# Helical recognition of CcmA by a minibinder

A surface that mixes hydrophobic side chains, charges and exposed backbone poses a chemical problem: a partner must cover the nonpolar parts while compensating polar groups for the water they lose. One such surface belongs to CcmA, the cytochrome c biogenesis heme-transporting ATPase from Gilvimarinus, paired here with a 69-residue helical minibinder.

Target sequence: MSEPLLTLENLSCERDGRTLFSGVHYTCNRGTLLQIVGFNGAGKTTLLHTLAGLLPASSGTVLWRGQPAHRQRQAFYQELLYLGHQVPVKPQLSVRENLLWLGALNPPATEAAIAEALAEVDLAGFEDSPSYALSAGQKRRVLLAQLYLSRATLWILDEPFTAIDKAGVQKLEAAMACHAAKGGVVLFTSHQPLAMAEFSILDLSAYQTPQEFADA

Starting binder: SEILKTIREQAKIFARYKDELKYPPFWRMILQKIASNIEKYTGIELKSYSNEGYKEFIKLALKYFEENQ

Predicted complex (target, then binder):
């Protein structure tokens, strides 16, 4: 039954000539909810960037639906939602304009869908507000609104729980679990313990070169 | 038509901010998604992922939208 959607095939990544992790093998079938774990500096963000096609692997391959993701970049990106810890909200654009730009949806989100997504992140009524008028926390919530607009099968979420309250964390966990339950794939990192939800773990510590990370 | 109008707005935002692509590869992902949308609805092909290729592509796309309002 399970269709392999995302496959990590002998994946290795380096920084400054030093291996962060090597030989990672993992298959994410439909319904996978996967936490990437490891100490700070183990390469969690580097792995997420590599899986999203934002950085090249030093060796190995990322497969999307059985084919190298880098050889089908346009198709892969149409199925990918990447939420990083950086907030790329353009200050001169309205909230609505930022959502149109960041998501780049095809077909584009309707005004009703945008209003509903903003309500989910406690920004109801902010559609036409210039983004420079938003607080850092409000800009974070604009980024998170993409989860409620997205049609992407693959969600890659780098520290998505940062700077949101407990009620917001619970909503986000429910959205992630719901996406996986519908046959999507969710990869994420977190410094916070999760309240519940069954999920798999990929521990990057198992793929380290011990001599190079003695002081991590 | 409504779809094409929104794709035009995505293209205008892209054209306005393309020179800010000094940021991490995340911006390249957004640009490639918008480029794919433009290709689908206009038939204009992105031939090169270089800065020069993106510049020529969006120039042709904006001209297309002006001529096909």
């Amino acid at each position: 039954m399970s269709e392999p959607l995302l496959t990590l095939e002998n994946l290795s990544c380096e920084r400054d000539g030093r291996t962060l992790f090597s030989g990672v093998h993992y298959t994410c079938n439909r319904g996978t909810l996967l936490q990437i774990v490891g100490f700070n500096g183990a390469g969690k963000t580097t792995l997420l960037h590599t899986l999203a096609g934002l950085l090249p692997a030093s060796s190995g391959t990322v497969l999307w639906r059985g084919q190298p993701a880098h050889r089908q970049r346009q198709a892969f990106y149409q199925e990918l939602l990447y939420l990083g810890h950086q907030v790329p909200v353009k200050p001169q654009l309205s909230v609505r304009e930022n959502l149109l730009w960041l998501g780049a949806l095809n077909p584009p989100a309707t005004e009703a869908a945008i209003a509903e997504a903003l309500a989910e992140v406690d920004l109801a009524g902010f559609e036409d507000s210039p983004s420079y008028a938003l607080s850092a926390g409000q800009k974070r919530r604009v980024l998170l609104a993409q989860l409620y607009l997205s049609r992407a099968t693959l969600w890659i979420l780098d520290e998505p729980f940062t700077a949101i309250d407990k009620a917001g964390v619970q909503k986000l966990e429910a959205a992630m679990a719901c996406h996986a339950a519908k046959g999507g794939v969710v990869l994420f990192t977190s410094h916070q313990p999760l309240a519940m939800a069954e999920f798999s773990i990929l521990d990057l510590s198992a793929y380290q070169t011990p001599q190079e990370f003695a002081d991590a | 038509s409504e779809i094409l109008k929104t794709i035009r707005e995505q293209a205008k935002i892209f054209a306005r901010y393309k020179d800010e692509l000094k940021y991490p590869p995340f911006w390249r992902m957004i640009l490639q998604k918008i480029a794919s949308n433009i290709e689908k609805y206009t038939g204009i092909e992105l031939k090169s992922y270089s800065n020069e290729g993106y510049k020529e592509f969006i120039k042709l796309a904006l001209k297309y939208f002006e001529e096909n309002q």

All structures and outcomes here come from computational prediction rather than laboratory measurement. Each mutant is built from the best design so far and compared with it.

## Lys33Met + Asn37Ser

Put simply, Lys33Met + Asn37Ser is predicted to make the binder stick less tightly. In the binder's second helix, Lys33 hydrogen-bonds to the backbone of target Leu80 and Gly103, and Asn37 to that of target Ala104. Methionine cannot donate such bonds, and serine has less reach. The mutant cannot be placed reliably on the target, however, so lost bonding is only a plausible cause. Neither substitution is kept.

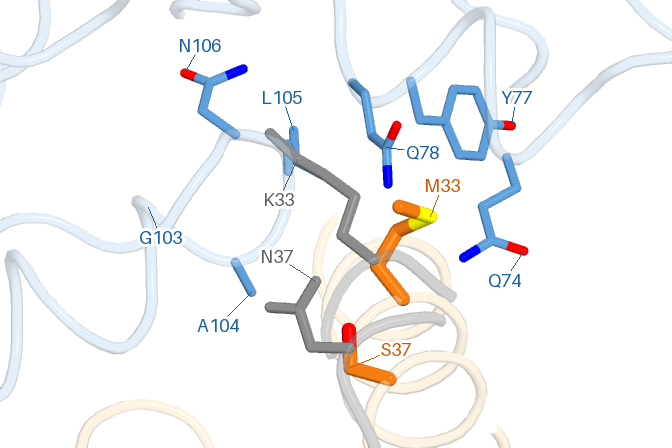
Lys33Met + Asn37Ser near target Tyr77, Gly103 and Ala104, with old side chains gray, new ones orange and target residues blue. Dashes in these pictures mark polar contacts in a single prediction; some don't hold up in repeat predictions, and the text doesn't count them.

## Phe26Met

If Phe26Met is introduced, predicted binding stays about the same. The second-helix phenylalanine rests against target Tyr82, Pro88 and Leu102. Methionine retains the first two and reaches target Leu83 and Leu143, suggesting that a flexible hydrophobe can stand in for the ring. The binder keeps Phe26.

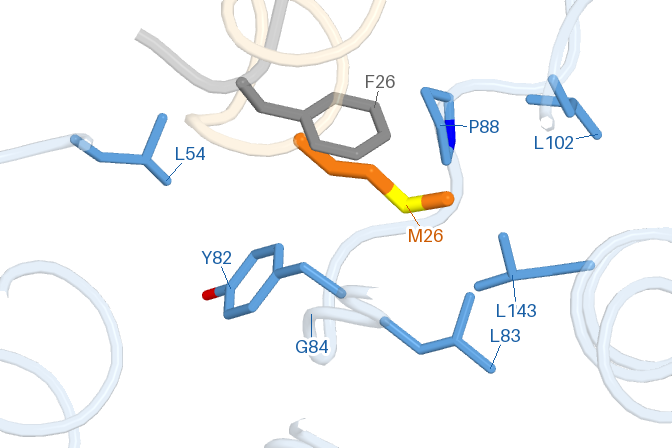
Phe26Met among target Tyr82, Leu83, Pro88, Leu102 and Leu143.

## Leu60Glu

For Leu60Glu, computed affinity shows no departure from the best design so far. Neither side chain at this third-helix position makes lasting contact with the target, which probably explains why a new charge matters so little. The starting design stands.

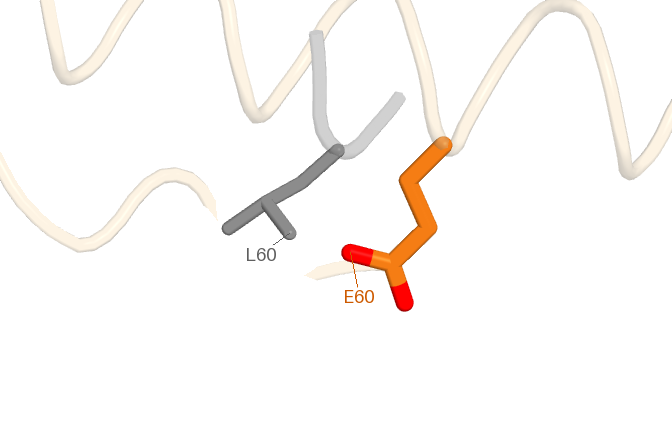
Leu60Glu, with no target residue near enough to be shown.

## Gln32Glu + Ile34Phe

Gln32Glu + Ile34Phe is predicted to make the binder stick far more tightly. On the second helix, Glu32 preserves glutamine's contact with target Tyr77 and adds a salt bridge to target Arg73. Binder Ile34 lies against target Trp101, whereas Phe34 only grazes target Ala104.

Elsewhere, binder Thr6 gains a hydrogen bond to the backbone of target Ala109, while binder Asn37 loses its bond to target Ala104. The charge pair is an attractive explanation, but the substitutions' contributions cannot be separated. Both are carried forward.

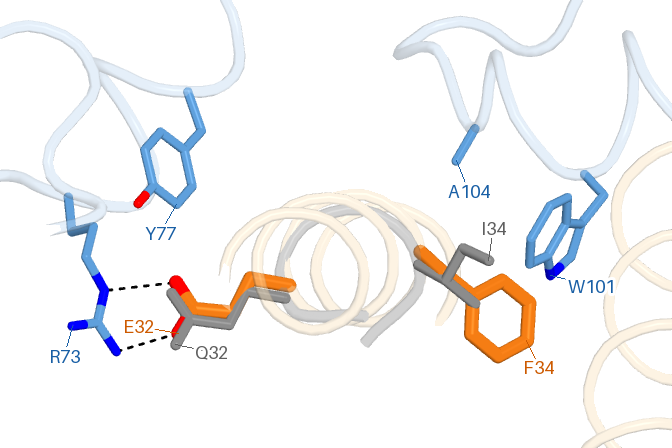
Gln32Glu + Ile34Phe with target Arg73, Tyr77, Trp101 and Ala104.

## Ile3Val + Ser36Gln

With Ile3Val + Ser36Gln, binding is expected to remain much as it is. In the first helix, valine meets target Pro108 as isoleucine does. In the second, glutamine reaches target Gln74 and Gln78, which serine only brushes, and hydrogen-bonds to Gln78. That bond may merely replace one to water. Neither substitution is retained.

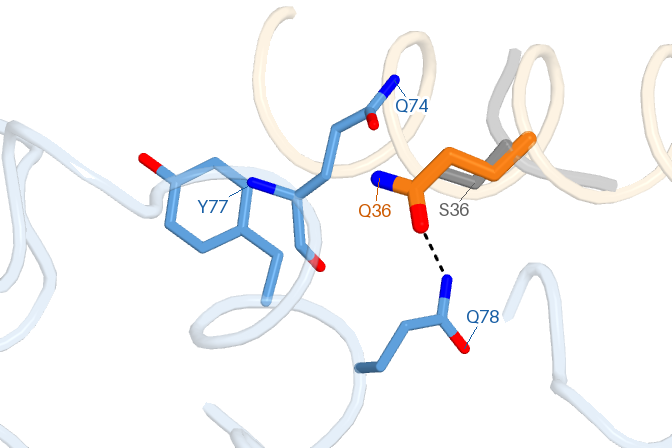
Ser36Gln beside target Gln74, Tyr77 and Gln78.

## Trp27Leu

Modelled affinity for Trp27Leu is level with the best design so far. The second-helix tryptophan leans on target Trp101, which the smaller leucine scarcely reaches. New contacts elsewhere, including a salt bridge from binder Arg16 to target Glu97, may compensate. The binder keeps Trp27.

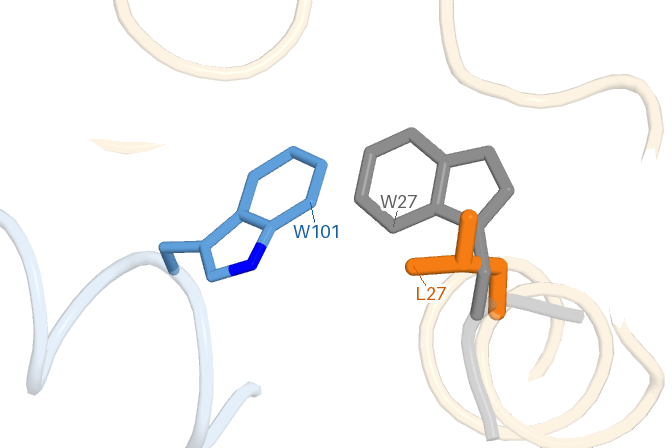
Trp27Leu next to target Trp101.

## Ile30Gln

In short, Ile30Gln tightens the binder's predicted hold. Isoleucine in the second helix offers target Leu102 only nonpolar contact. Glutamine hydrogen-bonds to the backbone of target Trp101 and Leu102 while also lying against Trp101. Its amide appears to satisfy polar main-chain groups within an otherwise hydrophobic patch. Gln30 is carried forward.

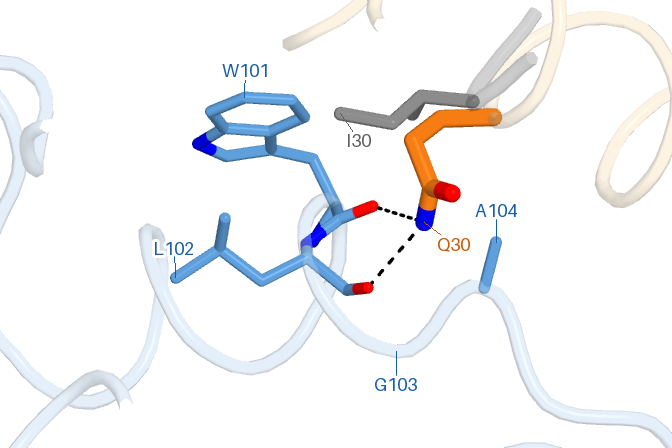
Ile30Gln alongside target Trp101, Leu102, Gly103 and Ala104.

## Ile13Met + Asn37Tyr

If Ile13Met + Asn37Tyr is introduced, predicted binding weakens sharply. First-helix Ile13 touches target Glu97, Leu100 and Trp101; methionine keeps only Trp101 and shifts toward target Leu93. Binder Tyr37 contacts target Leu105 and Asn106 but lacks asparagine's hydrogen bond to the Leu105 backbone. Binder Ile3, Gln10 and Met29 also lose contacts, suggesting a wider disturbance from either substitution or both. The pair is set aside.

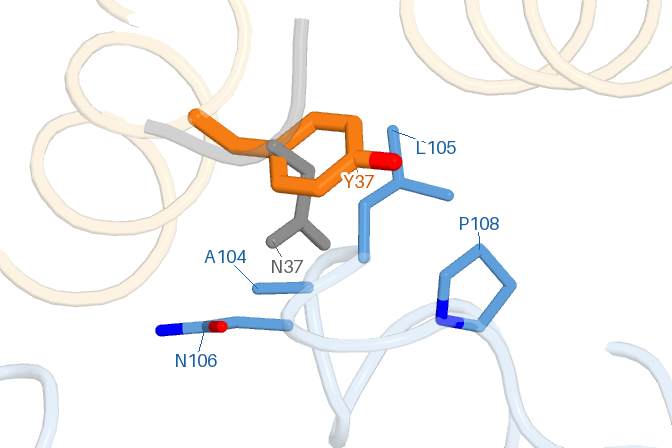
Asn37Tyr near target Ala104, Leu105, Asn106 and Pro108.

## Ile3Val + Glu20Thr

Computed affinity for Ile3Val + Glu20Thr falls below that of the best design so far. Valine again preserves contact with target Pro108. In the binder's loop, threonine replaces the salt bridge to target Lys90 with hydrogen bonds. The lost charge pairing is the likelier cause, since Val3 is tolerated in an earlier pair, although neither substitution is tested alone. Neither is kept.

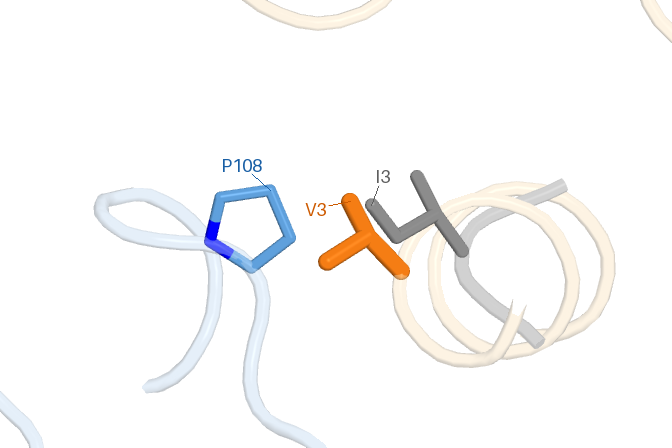
Ile3Val beside target Pro108.

## Trp27Leu in the presence of Gln30

Trp27Leu is now predicted to make the binder stick less tightly. Here tryptophan contacts both Lys90 and Trp101 of the target, while leucine reaches only Trp101. Binder Phe26 and Gln30 also cease to pack against that target ring. The large indole seems to support a cluster of contacts absent from the earlier design, so tolerance of a substitution can depend on its neighbours. Trp27 stays.

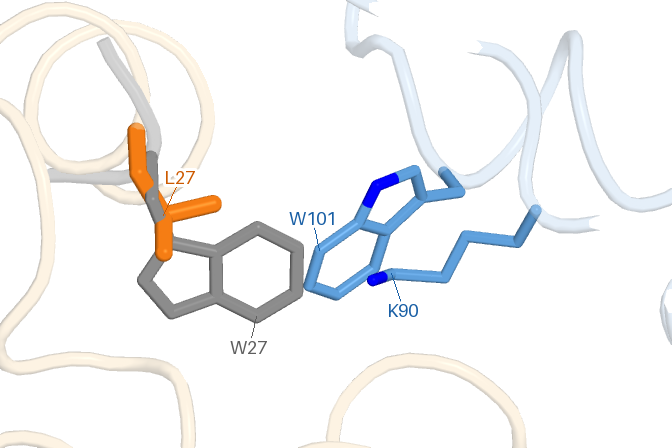
Trp27Leu with target Lys90 and Trp101.

## Tyr17Gln + Glu39Trp

Introducing Tyr17Gln + Glu39Trp is expected to weaken binding. First-helix Tyr17 lies across target Lys90 and Leu93. Glutamine hydrogen-bonds to that lysine and touches target Trp101, but gives up Leu93. At binder position 39, glutamate skims target Gln74, whereas tryptophan finds no consistent partner. Either change could contribute, and both are dropped.

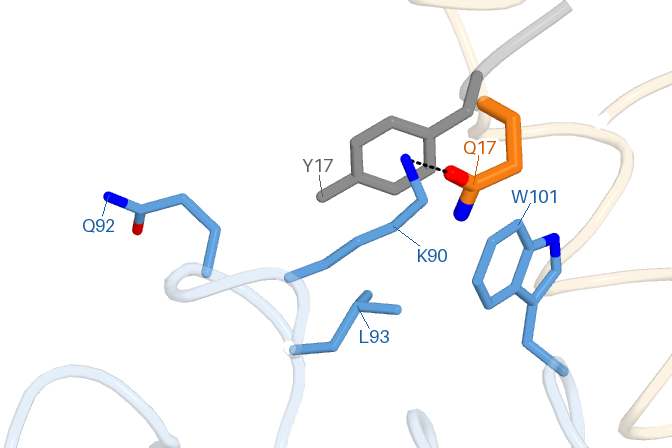
Tyr17Gln near target Lys90, Gln92, Leu93 and Trp101.

## Tyr17His + Tyr49Gln

For Tyr17His + Tyr49Gln, modelled affinity declines. The smaller histidine ring keeps contact with target Leu93 but loses target Lys90. In a binder loop, Gln49 gives up tyrosine's glancing contact with target Arg73. Reduced coverage at either site may be responsible, and both tyrosines remain.

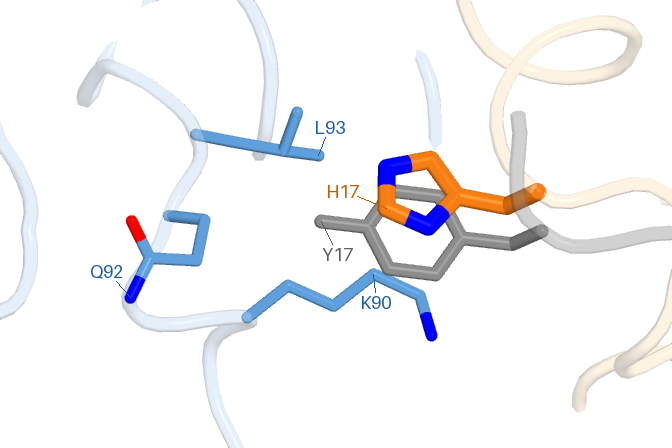
Tyr17His beside target Lys90, Gln92 and Leu93.

## Glu9Gln + Tyr17Leu

Put simply, Glu9Gln + Tyr17Leu loosens the predicted grip. First-helix Gln9 meets target Leu100 more fully than glutamate does. Binder Leu17 touches target Lys90 and Trp101 but misses Leu93, hinting that hydrophobicity alone cannot replace tyrosine's shape, although the lost charge at position 9 may also matter. The pair is not adopted.

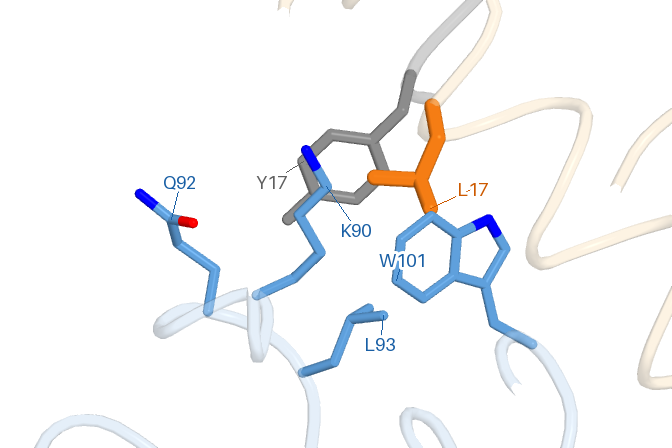
Tyr17Leu among target Lys90, Gln92, Leu93 and Trp101.

## Tyr17Ala + Phe34Tyr

If Tyr17Ala + Phe34Tyr is introduced, computed binding becomes much weaker. Alanine touches target Trp101 but neither Lys90 nor Leu93. Binder Tyr34 adds hydrogen bonds to the backbone of target Leu100 and Trp101, yet binder Ile3, Gln10 and Met29 lose contacts. The missing ring, a shift to accommodate the new hydroxyl, or both may outweigh the added bonds. Neither substitution is kept.

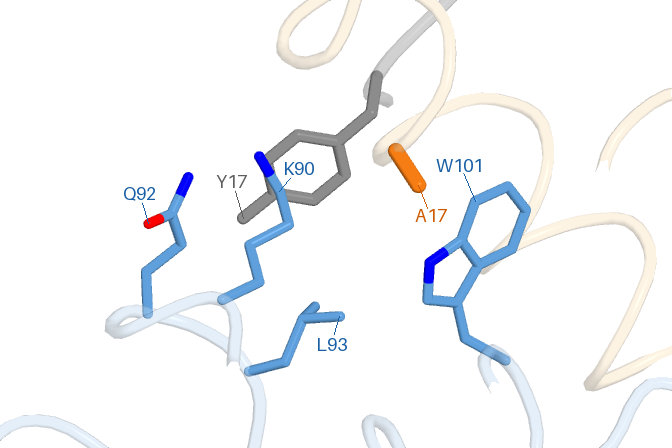
Tyr17Ala with target Lys90, Gln92, Leu93 and Trp101.

## Ile7Leu

With Ile7Leu, predicted affinity improves on the best design so far. Both isomers sit against target Pro108 from the first helix, so the contacts do not explain the gain. Leucine's greater preference for helices is one possibility. Leu7 is carried forward.

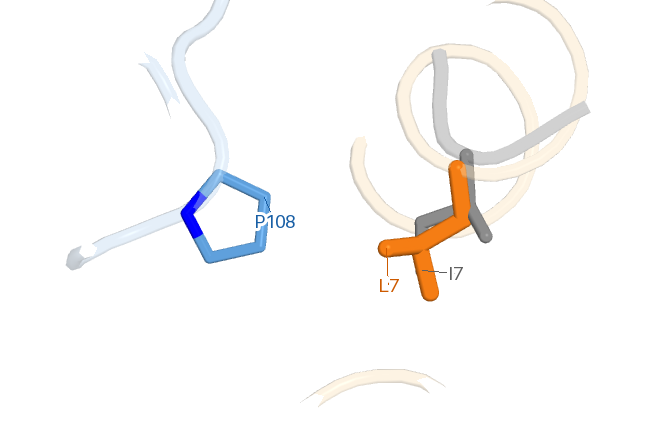
Ile7Leu next to target Pro108.

## Gln10Phe

Gln10Phe is predicted to make the binder stick far less tightly. First-helix Gln10 hydrogen-bonds to the backbone of target Leu100 and Ala104. Phenylalanine settles against target Leu100, Trp101 and Leu105 but can make neither bond, probably leaving backbone groups covered and unpartnered. Gln10 is retained.

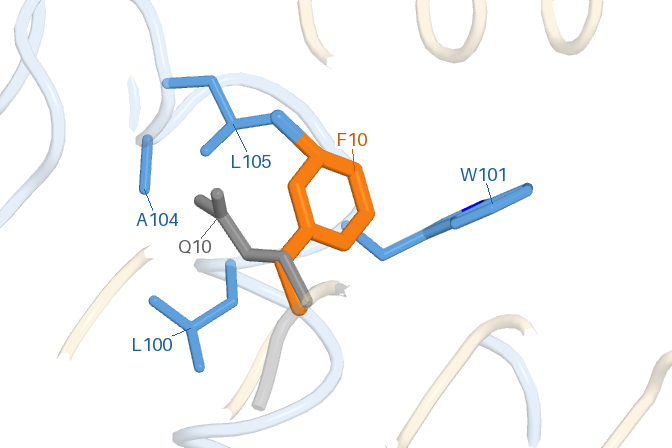
Gln10Phe among target Leu100, Trp101, Ala104 and Leu105.

## The resulting design

The best design overall carries Ile7Leu + Ile30Gln + Gln32Glu + Ile34Phe. Its interface is confidently modelled, and its predicted binding is far better than that of the starting binder.

Final sequence: SEILKTLREQAKIFARYKDELKYPPFWRMQLEKFASNIEKYTGIELKSYSNEGYKEFIKLALKYFEENQ

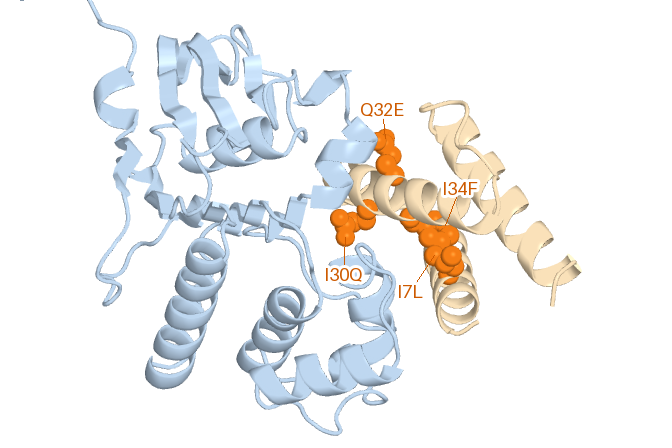
The final complex, with the target pale blue, the binder pale orange and side chains that differ from the start as orange spheres.

## What this target asks of a binder

The predictions favor amides facing the target backbone from Leu100 to Leu105. Glutamine outperforms the hydrophobic alternative tested at each of binder positions 10 and 30. Binder Asn37 and Lys33 also bond to target backbone, though their support comes only from paired substitutions.

Around these polar contacts, the favored design supplies nonpolar packing. Binder Ile3 and Leu7 meet target Pro108, Phe26 and Met29 cover the region around target Tyr82, and Trp27 spans target Lys90 and Trp101. Binder Tyr17 contacts target Lys90 and Leu93 together, which none of its replacements manages; all those mutants fare worse, though each carries a second substitution. Acidic side chains at binder positions 20 and 32 complement target Lys90 and Arg73, with Glu32 favored in company with Phe34.

The predictions argue against trading backbone-bonding amides for hydrophobic bulk, shrinking the aromatic residues at binder positions 17 and 27 in this setting, or removing the charge opposite target Lys90.